# Side-chain chemistry at a nanobody's interface with a BppU N-terminal domain-containing protein

The surface covered by the nanobody was a set of β-strands and adjoining loops on a BppU N-terminal domain-containing protein. The starting binder laid CDR3 against the strands, while acidic residues in CDR1 and CDR2 faced an arginine-bearing loop. All structures and effects on binding were computed rather than measured.

Target sequence: MANYEDIVIKQGTDVAIELELINADGSKKDLTNHSVSAMMKRRYQDSANDPMTQAFNSVVVTPPTDGIVTLSLTNTQTDALTTRGRYLYDVELSYTDSAGNSIISRVVEGQIEVSPSVTK

Starting nanobody: EVQLVESGGGLVQPGGSLRLSCAASGGTSITNEMGWFRQAPGKEREFVAAIDLDDGDTAYADSVKGRFTISADNSKNTAYLQMNSLKPEDTAVYYCAKPRGLRNLDWGQGTLVTVSS

Computed backbone of the complex, before any changes:
Amino acid sequence: MANYEDIVIKQGTDVAIELELINADGSKKDLTNHSVSAMMKRRYQDSANDPMTQAFNSVVVTPPTDGIVTLSLTNTQTDALTTRGRYLYDVELSYTDSAGNSIISRVVEGQIEVSPSVTK
Amino acid sequence: EVQLVESGGGLVQPGGSLRLSCAASGGTSITNEMGWFRQAPGKEREFVAAIDLDDGDTAYADSVKGRFTISADNSKNTAYLQMNSLKPEDTAVYYCAKPRGLRNLDWGQGTLVTVSS
């Protein structure tokens, strides 16, 4: 089950969000050989091509045994989010197992509130 | 965890009407989208309608446009689906849903709608 986290970002600013992923037993999640992706969209039914649908720049922070992921958006990307309110998002990890199967795990999900820019 | 309780299903003749209700309670994400999906026997669950509780924006599947209307009462955290001009093809279990994140939905137990002469 993915952890639920609500986030606030400001339109027109650079954003960097650090997530620490923790196993159920309290240990750090080992992200060795994992990749991370994260996306946000305004409505559940919106397509990937919707203007308000945005992929994060996402990376596993070295060393991967620390369980840390950084999600970022540039000020241009956040400025393009002109619809006010709450957006849906999630964070997925992926890796390939020894049999060659792609394994995808959704580790964080929730809503992002986009605060509007005063300057338009 | 959000709890979703549907009501209003039943047996109706073709051309008839039903009104479904979905009350949401619990959880921390209390004001956002609510919607309806349906699953006919032997078919995959399909989208029917959704409403954004913050701004009232709606979306409908093509198969129900003009016949179904979704609305909400934010004071009760309740969404409604008014179903008019019902057809046998509308027979299904109707599920209320509420997004938890980008891909996950919280689901209700479902309410059966049968359209039969």
């Amino acid at each position: 089950m993915a952890n639920y986290e609500d986030i606030v970002i400001k339109q027109g600013t650079d954003v960097a969000i650090e997530l620490e992923l923790i196993n159920a037993d309290g240990s750090k999640k080992d992200l060795t050989n994992h990749s991370v992706s994260a996306m946000m969209k305004r409505r559940y039914q919106d397509s990937a091509n919707d203007p308000m649908t945005q992929a994060f720049n996402s990376v596993v922070v070295t060393p991967p045994t620390d369980g840390i992921v950084t999600l970022s958006l540039t000020n241009t990307q956040t400025d393009a989010l002109t619809t006010r309110g709450r957006y849906l998002y999630d964070v997925e990890l992926s890796y390939t197992d020894s049999a060659g199967n792609s394994i995808i795990s959704r580790v964080v999900e929730g809503q992002i509130e986009v605060s509007p820019s005063v300057t338009k | 965890e959000v709890q979703l309780v549907e009501s209003g299903g039943g047996l109706v003749q073709p051309g008839g009407s039903l009104r479904l209700s979905c009350a949401a309670s619990g959880g921390t994400s209390i004001t956002n989208e609510m919607g309806w999906f349906r699953q006919a026997p032997g078919k995959e669950r399909e989208f029917v309608a959704a409403i954004d509780l913050d701004d009232g924006d709606t979306a409908y599947a093509d198969s129900v446009k003009g016949r179904f209307t979704i609305s909400a009462d934010n004071s009760k955290n309740t969404a409604y689906l008014q179903m008019n001009s019902l057809k046998p093809e509308d027979t299904a279990v109707y599920y209320c849903a509420k997004p938890r994140g980008l891909r996950n939905l919280d689901w209700g137990q479902g309410t059966l709608v049968t359209v039969s002469s």

Residues are numbered sequentially along each chain, not by an antibody scheme. Substitutions were always in the binder, and each variant was built on the current lead, the best design up to that point.

## CDR3 and the target's strands

The first variant, L102→Y, replaced a leucine that lay against target M39, M40, K41, Y89 and D90 and shared a backbone hydrogen bond with Y89. It was predicted to grip the target more firmly and became the current lead. Tyrosine kept those contacts, reached target L88 and added a hydrogen bond from its backbone to target K41. The broad ring probably covered this patch more fully.

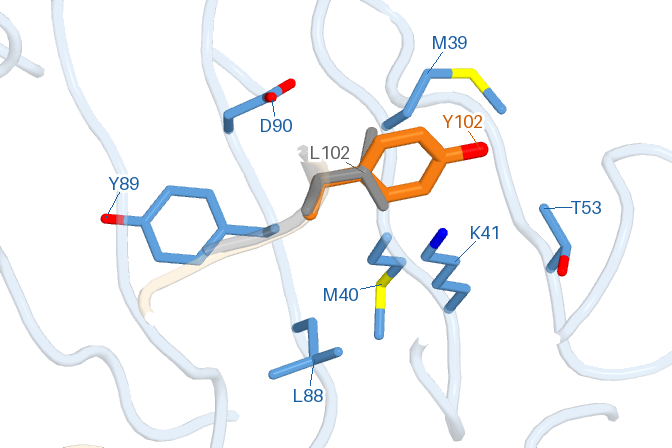
L102→Y among target M39, K41, L88, Y89 and D90, with the old side chain gray, the new one orange and target residues blue. Dashes in these pictures mark polar contacts in a single prediction; some don't hold up in repeat predictions, and the text doesn't count them.

L105→K altered a leucine resting on target Y44, and was a large loss for predicted binding. Lysine still touched Y44, but binder Y102 lost target L88, and binder R103 lost a backbone hydrogen bond to Y44. A charged, flexible chain may have supported the loop less well than a compact hydrophobic one.

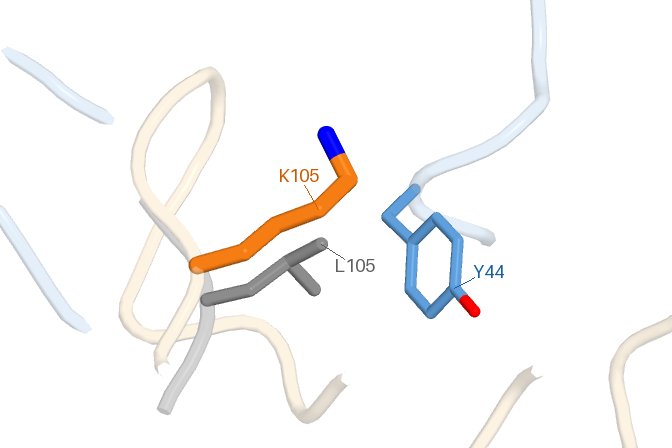
L105→K beside target Y44.

P99→V, Y102→W and N104→K together changed the proline against target Y44 and L88, the tyrosine on the strands, and an asparagine hydrogen-bonded to target E109. Computed binding dropped sharply. The model could not place this binder with confidence, and no single substitution could be blamed.

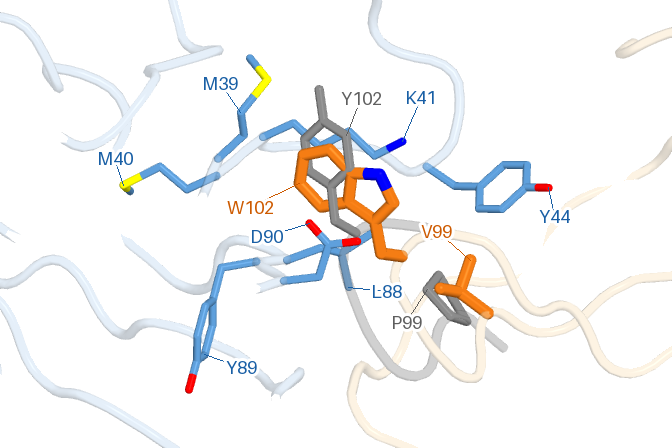
Y102→W and P99→V near target M39, K41, Y44, L88 and Y89.

Y102→R exchanged the ring on the patch around target K41 and Y89 for a positive side chain. The resulting binder was expected to hold the target less firmly than the current lead. Arginine formed a salt bridge with target D90 but gave up M40, L88 and the hydrogen bond to K41, suggesting that close packing mattered more here than charge pairing.

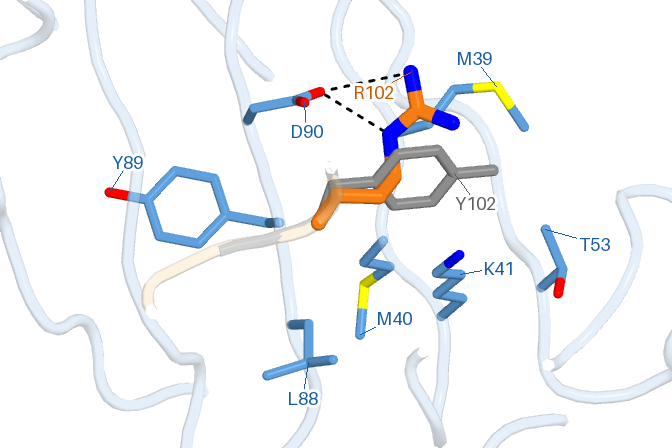
Y102→R among target M39, K41, L88, Y89 and D90.

R100→M removed an arginine that leaned on target E109 and formed a salt bridge with it. This was a loss for modelled binding. Methionine only grazed target Y4, E109 and G110, and binder Y102 again lost L88. A positive charge near E109 may have helped to seat the loop.

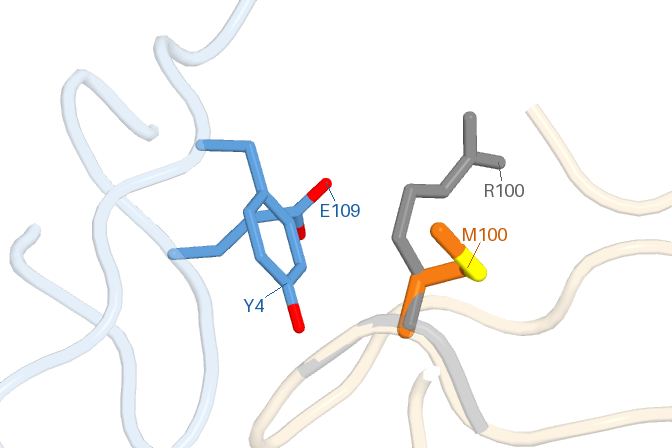
R100→M near target Y4 and E109.

G101→Y put a ring in place of a glycine that brushed target L88, Y89, E109 and G110. Predicted binding fell steeply, and no reliable pose emerged. The backbone probably ran too close to the strands to accommodate a bulky side chain.

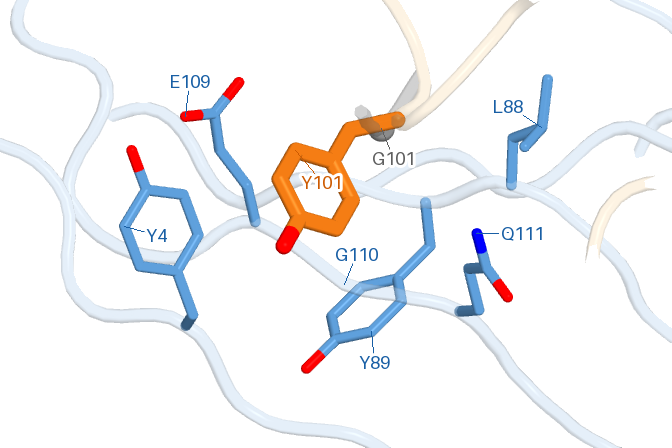
G101→Y near target L88, Y89, E109 and G110.

G101→S, Y102→L and R103→H changed that glycine, the adjacent tyrosine, and an arginine that formed salt bridges with target D90 and E92 while lying close to the like-charged R106. The variant was predicted to grip less firmly. Serine hydrogen-bonded to target E109, and histidine to D90 and R106, but leucine lacked tyrosine's contact with M40 and its hydrogen bond to K41. The return to leucine plausibly contributed, given the first variant, although the effects were not separated.

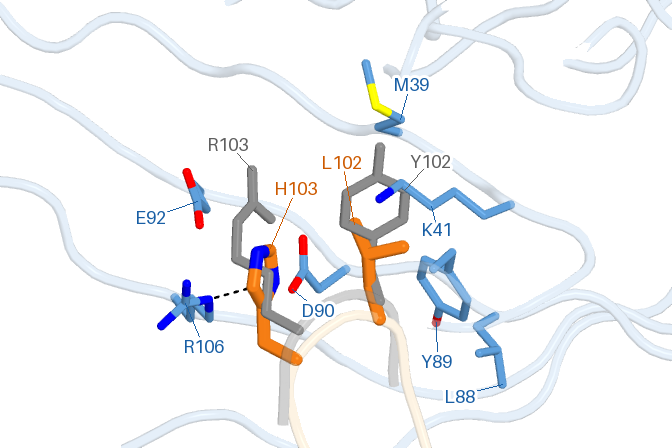
Y102→L and R103→H near target K41, Y89, D90, E92 and R106.

## The target's arginine-bearing loops and the neighbouring strands

E33→Y replaced a CDR1 glutamate that lay against target R43 and hydrogen-bonded to the backbone of Y44. It was a loss for computed binding. Tyrosine stayed against R43 and hydrogen-bonded to target Q45 instead, while binder Y102 lost L88. An acid probably suited this positively charged loop better than a neutral ring.

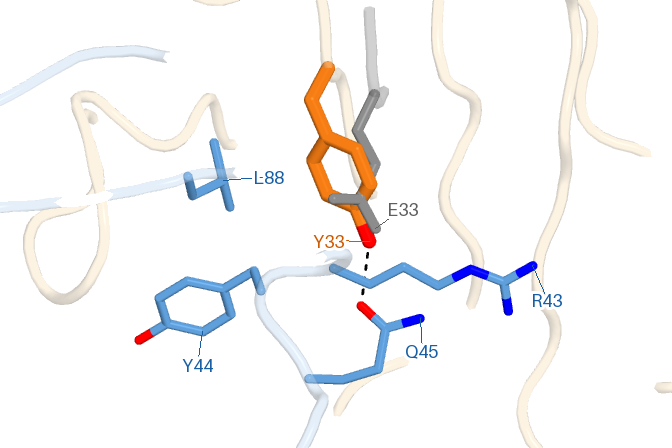
E33→Y beside target R43, Y44 and Q45.

D54→Y, G101→D and Y102→L removed a salt bridge to target R86, the glycine close to the strands, and the ring beside target K41. Modelled binding dropped heavily, with no trustworthy pose. An aspartate at 101 could have been crowded, or repelled by target E109, but the variant did not isolate it.

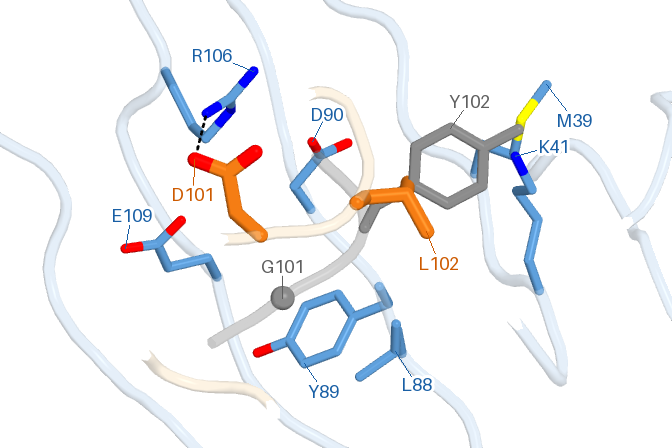
Y102→L and G101→D near target K41, L88, Y89, D90 and E109.

A50→T changed a CDR2 alanine with no persistent target contact. This binder was expected to grip about as firmly as the current lead and was not retained. Threonine also made no lasting contact. The salt bridge between binder D54 and target R86 disappeared, which suggested that it was dispensable.

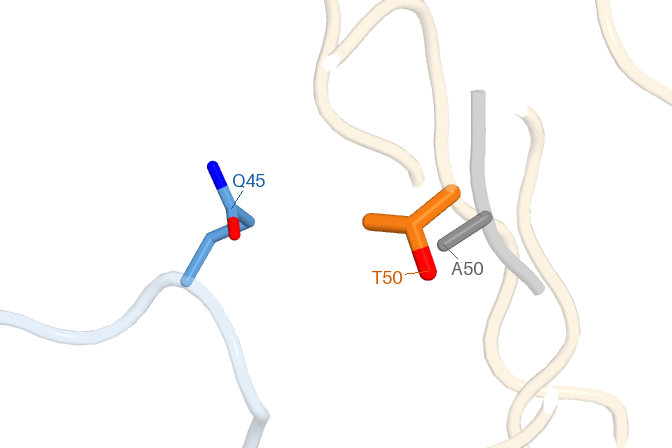
A50→T near target Q45.

Y102→I placed a β-branched side chain where the ring met target M39, M40, K41, L88, Y89 and D90. It was a predicted loss for binding. Isoleucine touched the same residues, but the binder's backbone hydrogen bonds to K41 and Y89 were gone. Branching near the backbone may have hindered its approach to the strands.

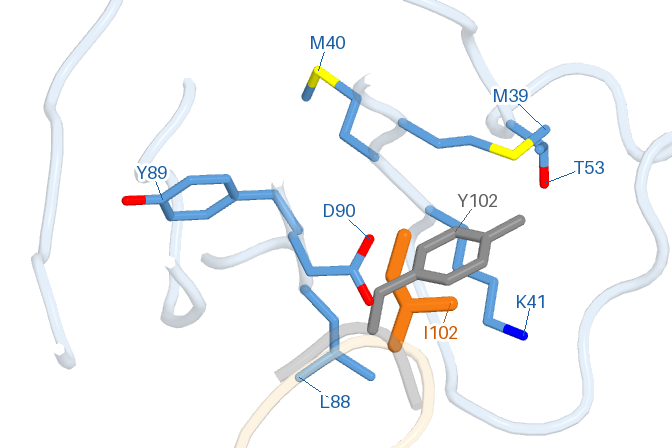
Y102→I among target M39, K41, L88, Y89 and D90.

D55→E, G101→A and L105→I altered an aspartate paired with target R42, the glycine skimming the strands, and the leucine on target Y44. Computed binding rose, and all three substitutions entered the current lead. E55 formed a salt bridge with target R84, A101 settled against target E109 and G110, and I105 remained on Y44. Binder E33 gained salt bridges to target R42 and R43, and binder D57 gained one to R42. Better charge pairing and a snug methyl group were both plausible causes, but neither was tested alone.

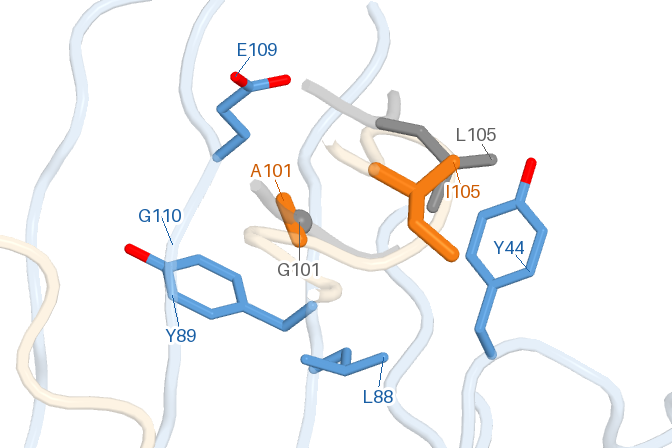
G101→A and L105→I near target Y44, L88, E109 and G110.

## The surface from target D90 to Q111

R103→H, now by itself, replaced the arginine paired with target D90 and E92 and lying against R106. The variant was predicted to hold the target about as firmly, and the current lead stood. Histidine hydrogen-bonded to D90 and R106, so the lost salt bridges may have been offset by these bonds and by relief of the repulsion from R106.

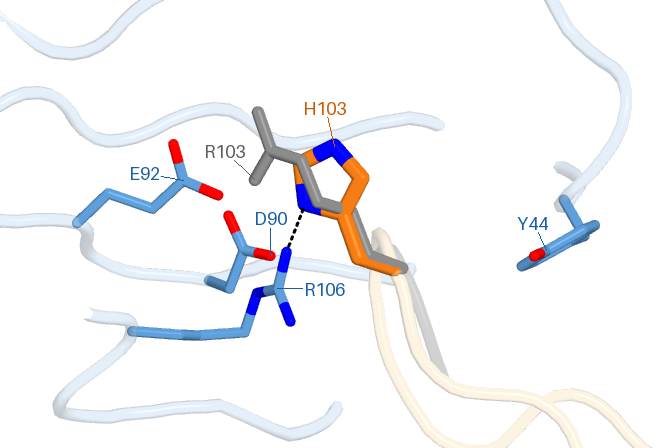
R103→H near target D90, E92 and R106.

Y102→W enlarged the ring that spanned target M39 to K41 and L88 to D90. This was a loss for modelled binding. Tryptophan preserved the backbone hydrogen bonds and reached target T53, but no longer lay against L88. The fused ring system apparently fitted the patch less well.

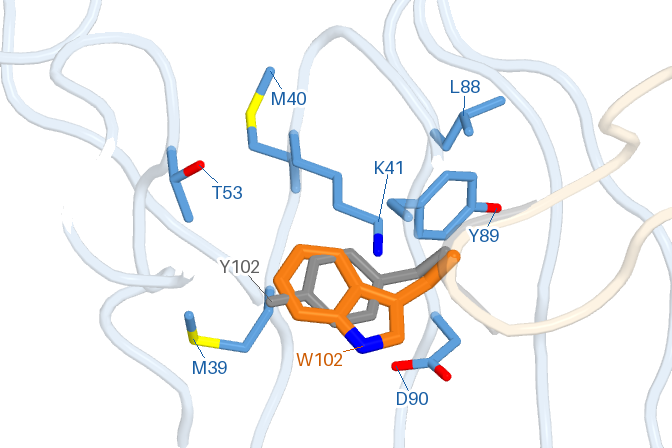
Y102→W among target M39, K41, T53, L88 and Y89.

Y102→F removed only the hydroxyl from the same ring. Predicted binding stayed about level, and tyrosine was kept. Phenylalanine reproduced its packing and backbone hydrogen bonds, implying that the six-membered ring mattered and the hydroxyl added little.

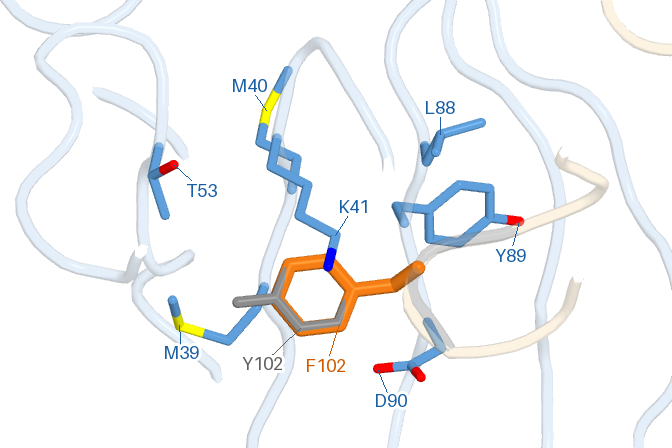
Y102→F among target M39, K41, L88, Y89 and D90.

N32→G, R100→K and R103→H changed an asparagine without stable target contact, an arginine that by now bonded through its backbone to target Y4 and Q111, and the arginine at target D90 and E92. The variant was expected to grip more firmly and became the current lead. G32 just reached target R86, K100 kept the backbone bonds, and H103 bonded to D90 and R106 as before. Since R103→H alone had been neutral, the gain probably involved one or both of the other substitutions, though the contacts did not explain it.

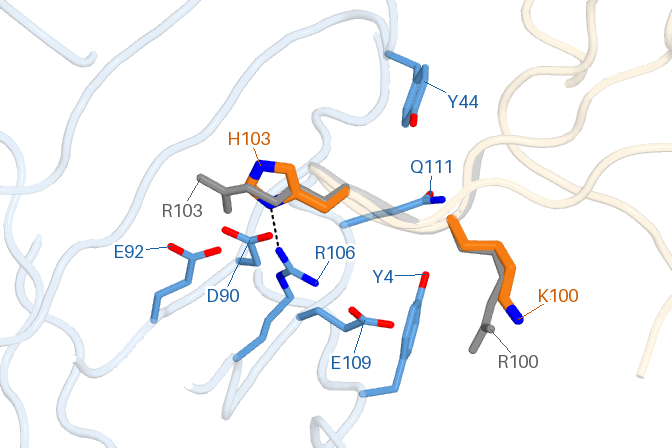
R103→H and R100→K near target Y4, D90, R106, E109 and Q111.

## The margin at target R86 and the base of CDR3

D54→K reversed the charge of an aspartate that now scarcely touched target R86. It was about neutral for computed binding and was not carried forward. Lysine made only glancing contact with target E113, consistent with a peripheral position.

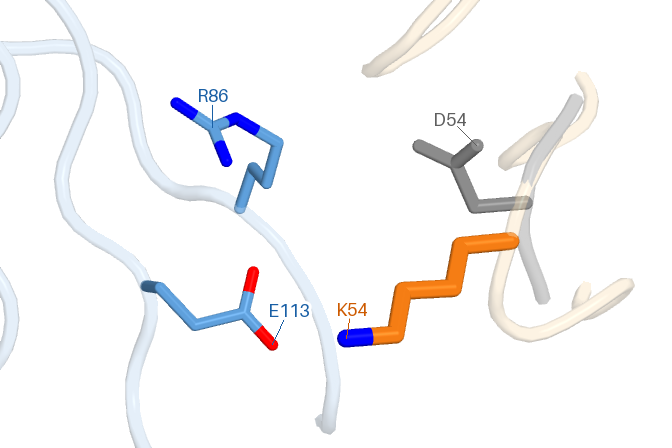
D54→K near target R86 and E113.

G32→E, A50→Q and Y102→V replaced small residues that brushed target R86 and R43, respectively, along with the ring on the strands. Predicted binding dropped markedly. E32 lay against R86 and Q50 against target Q45, while binder E33 traded its salt bridges with R42 and R43 for one with R86. Valine lost target M39, M40 and the backbone hydrogen bonds. Either the disturbed charge pairing or the β-branching, as with isoleucine, could have contributed.

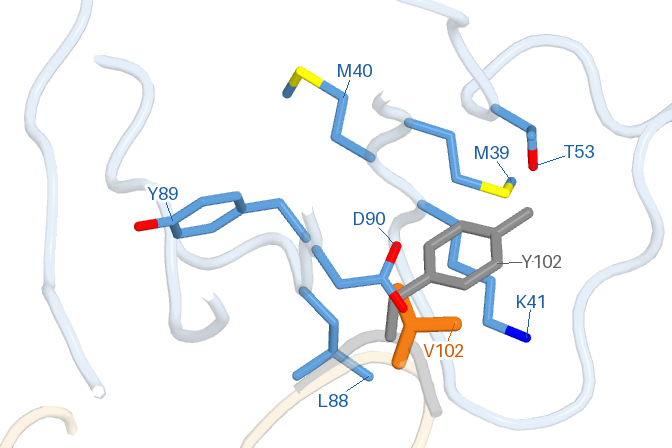
Y102→V among target M39, M40, K41, L88 and Y89.

D57→Y, P99→L and A101→H changed an aspartate paired with target R42 and R43, the proline on target Y44 and L88, and the alanine against target E109 and G110. This binder was modelled to grip far less firmly and had no dependable pose. Crowding at 101 would agree with G101→Y, but losing the acid or the rigid proline might also have mattered.

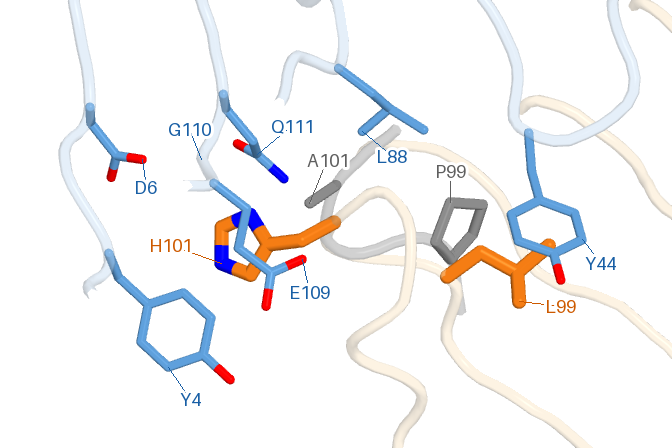
A101→H and P99→L near target Y44, L88, E109, G110 and Q111.

## The interface as a whole

The best design carried N32→G, D55→E, R100→K, G101→A, Y102→the ring introduced by L102→Y, R103→H and L105→I. It was predicted to bind far better than the starting nanobody, with a confidently modelled interface.

Final nanobody: EVQLVESGGGLVQPGGSLRLSCAASGGTSITGEMGWFRQAPGKEREFVAAIDLDEGDTAYADSVKGRFTISADNSKNTAYLQMNSLKPEDTAVYYCAKPKAYHNIDWGQGTLVTVSS

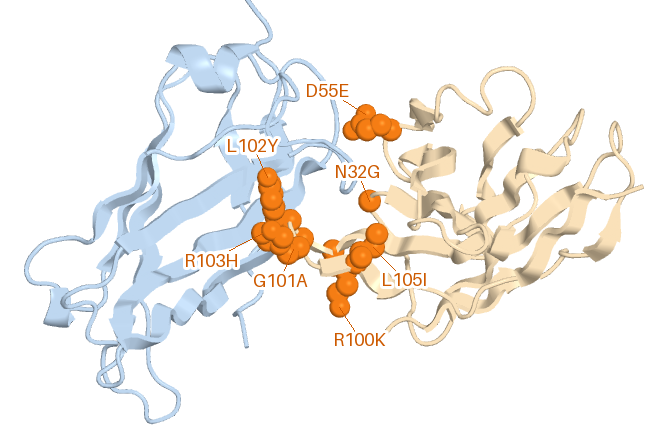
The final complex, with the target pale blue, the binder pale orange and side chains that differ from the start as orange spheres.

The predictions favored a CDR3 held closely against the target's strands. Binder position 102 was best served by tyrosine or phenylalanine, covering target M39 to K41 and L88 to D90 while its backbone bonded to K41 and Y89. Around it, they favored glycine or alanine at 101, a basic residue at 100 and a compact hydrophobic residue at 105 against target Y44. Histidine and arginine both suited 103. P99 and N104 persisted, although neither was varied alone.

Outside CDR3, the favored design presented acids at 33, 52, 55 and 57 to target R42, R43 and R84, while threonine at 50 and lysine at 54 were tolerated. The predictions argued against bulk at 101, lysine at 105, methionine at 100, tyrosine at 33, and aliphatic, positively charged or oversized side chains at 102.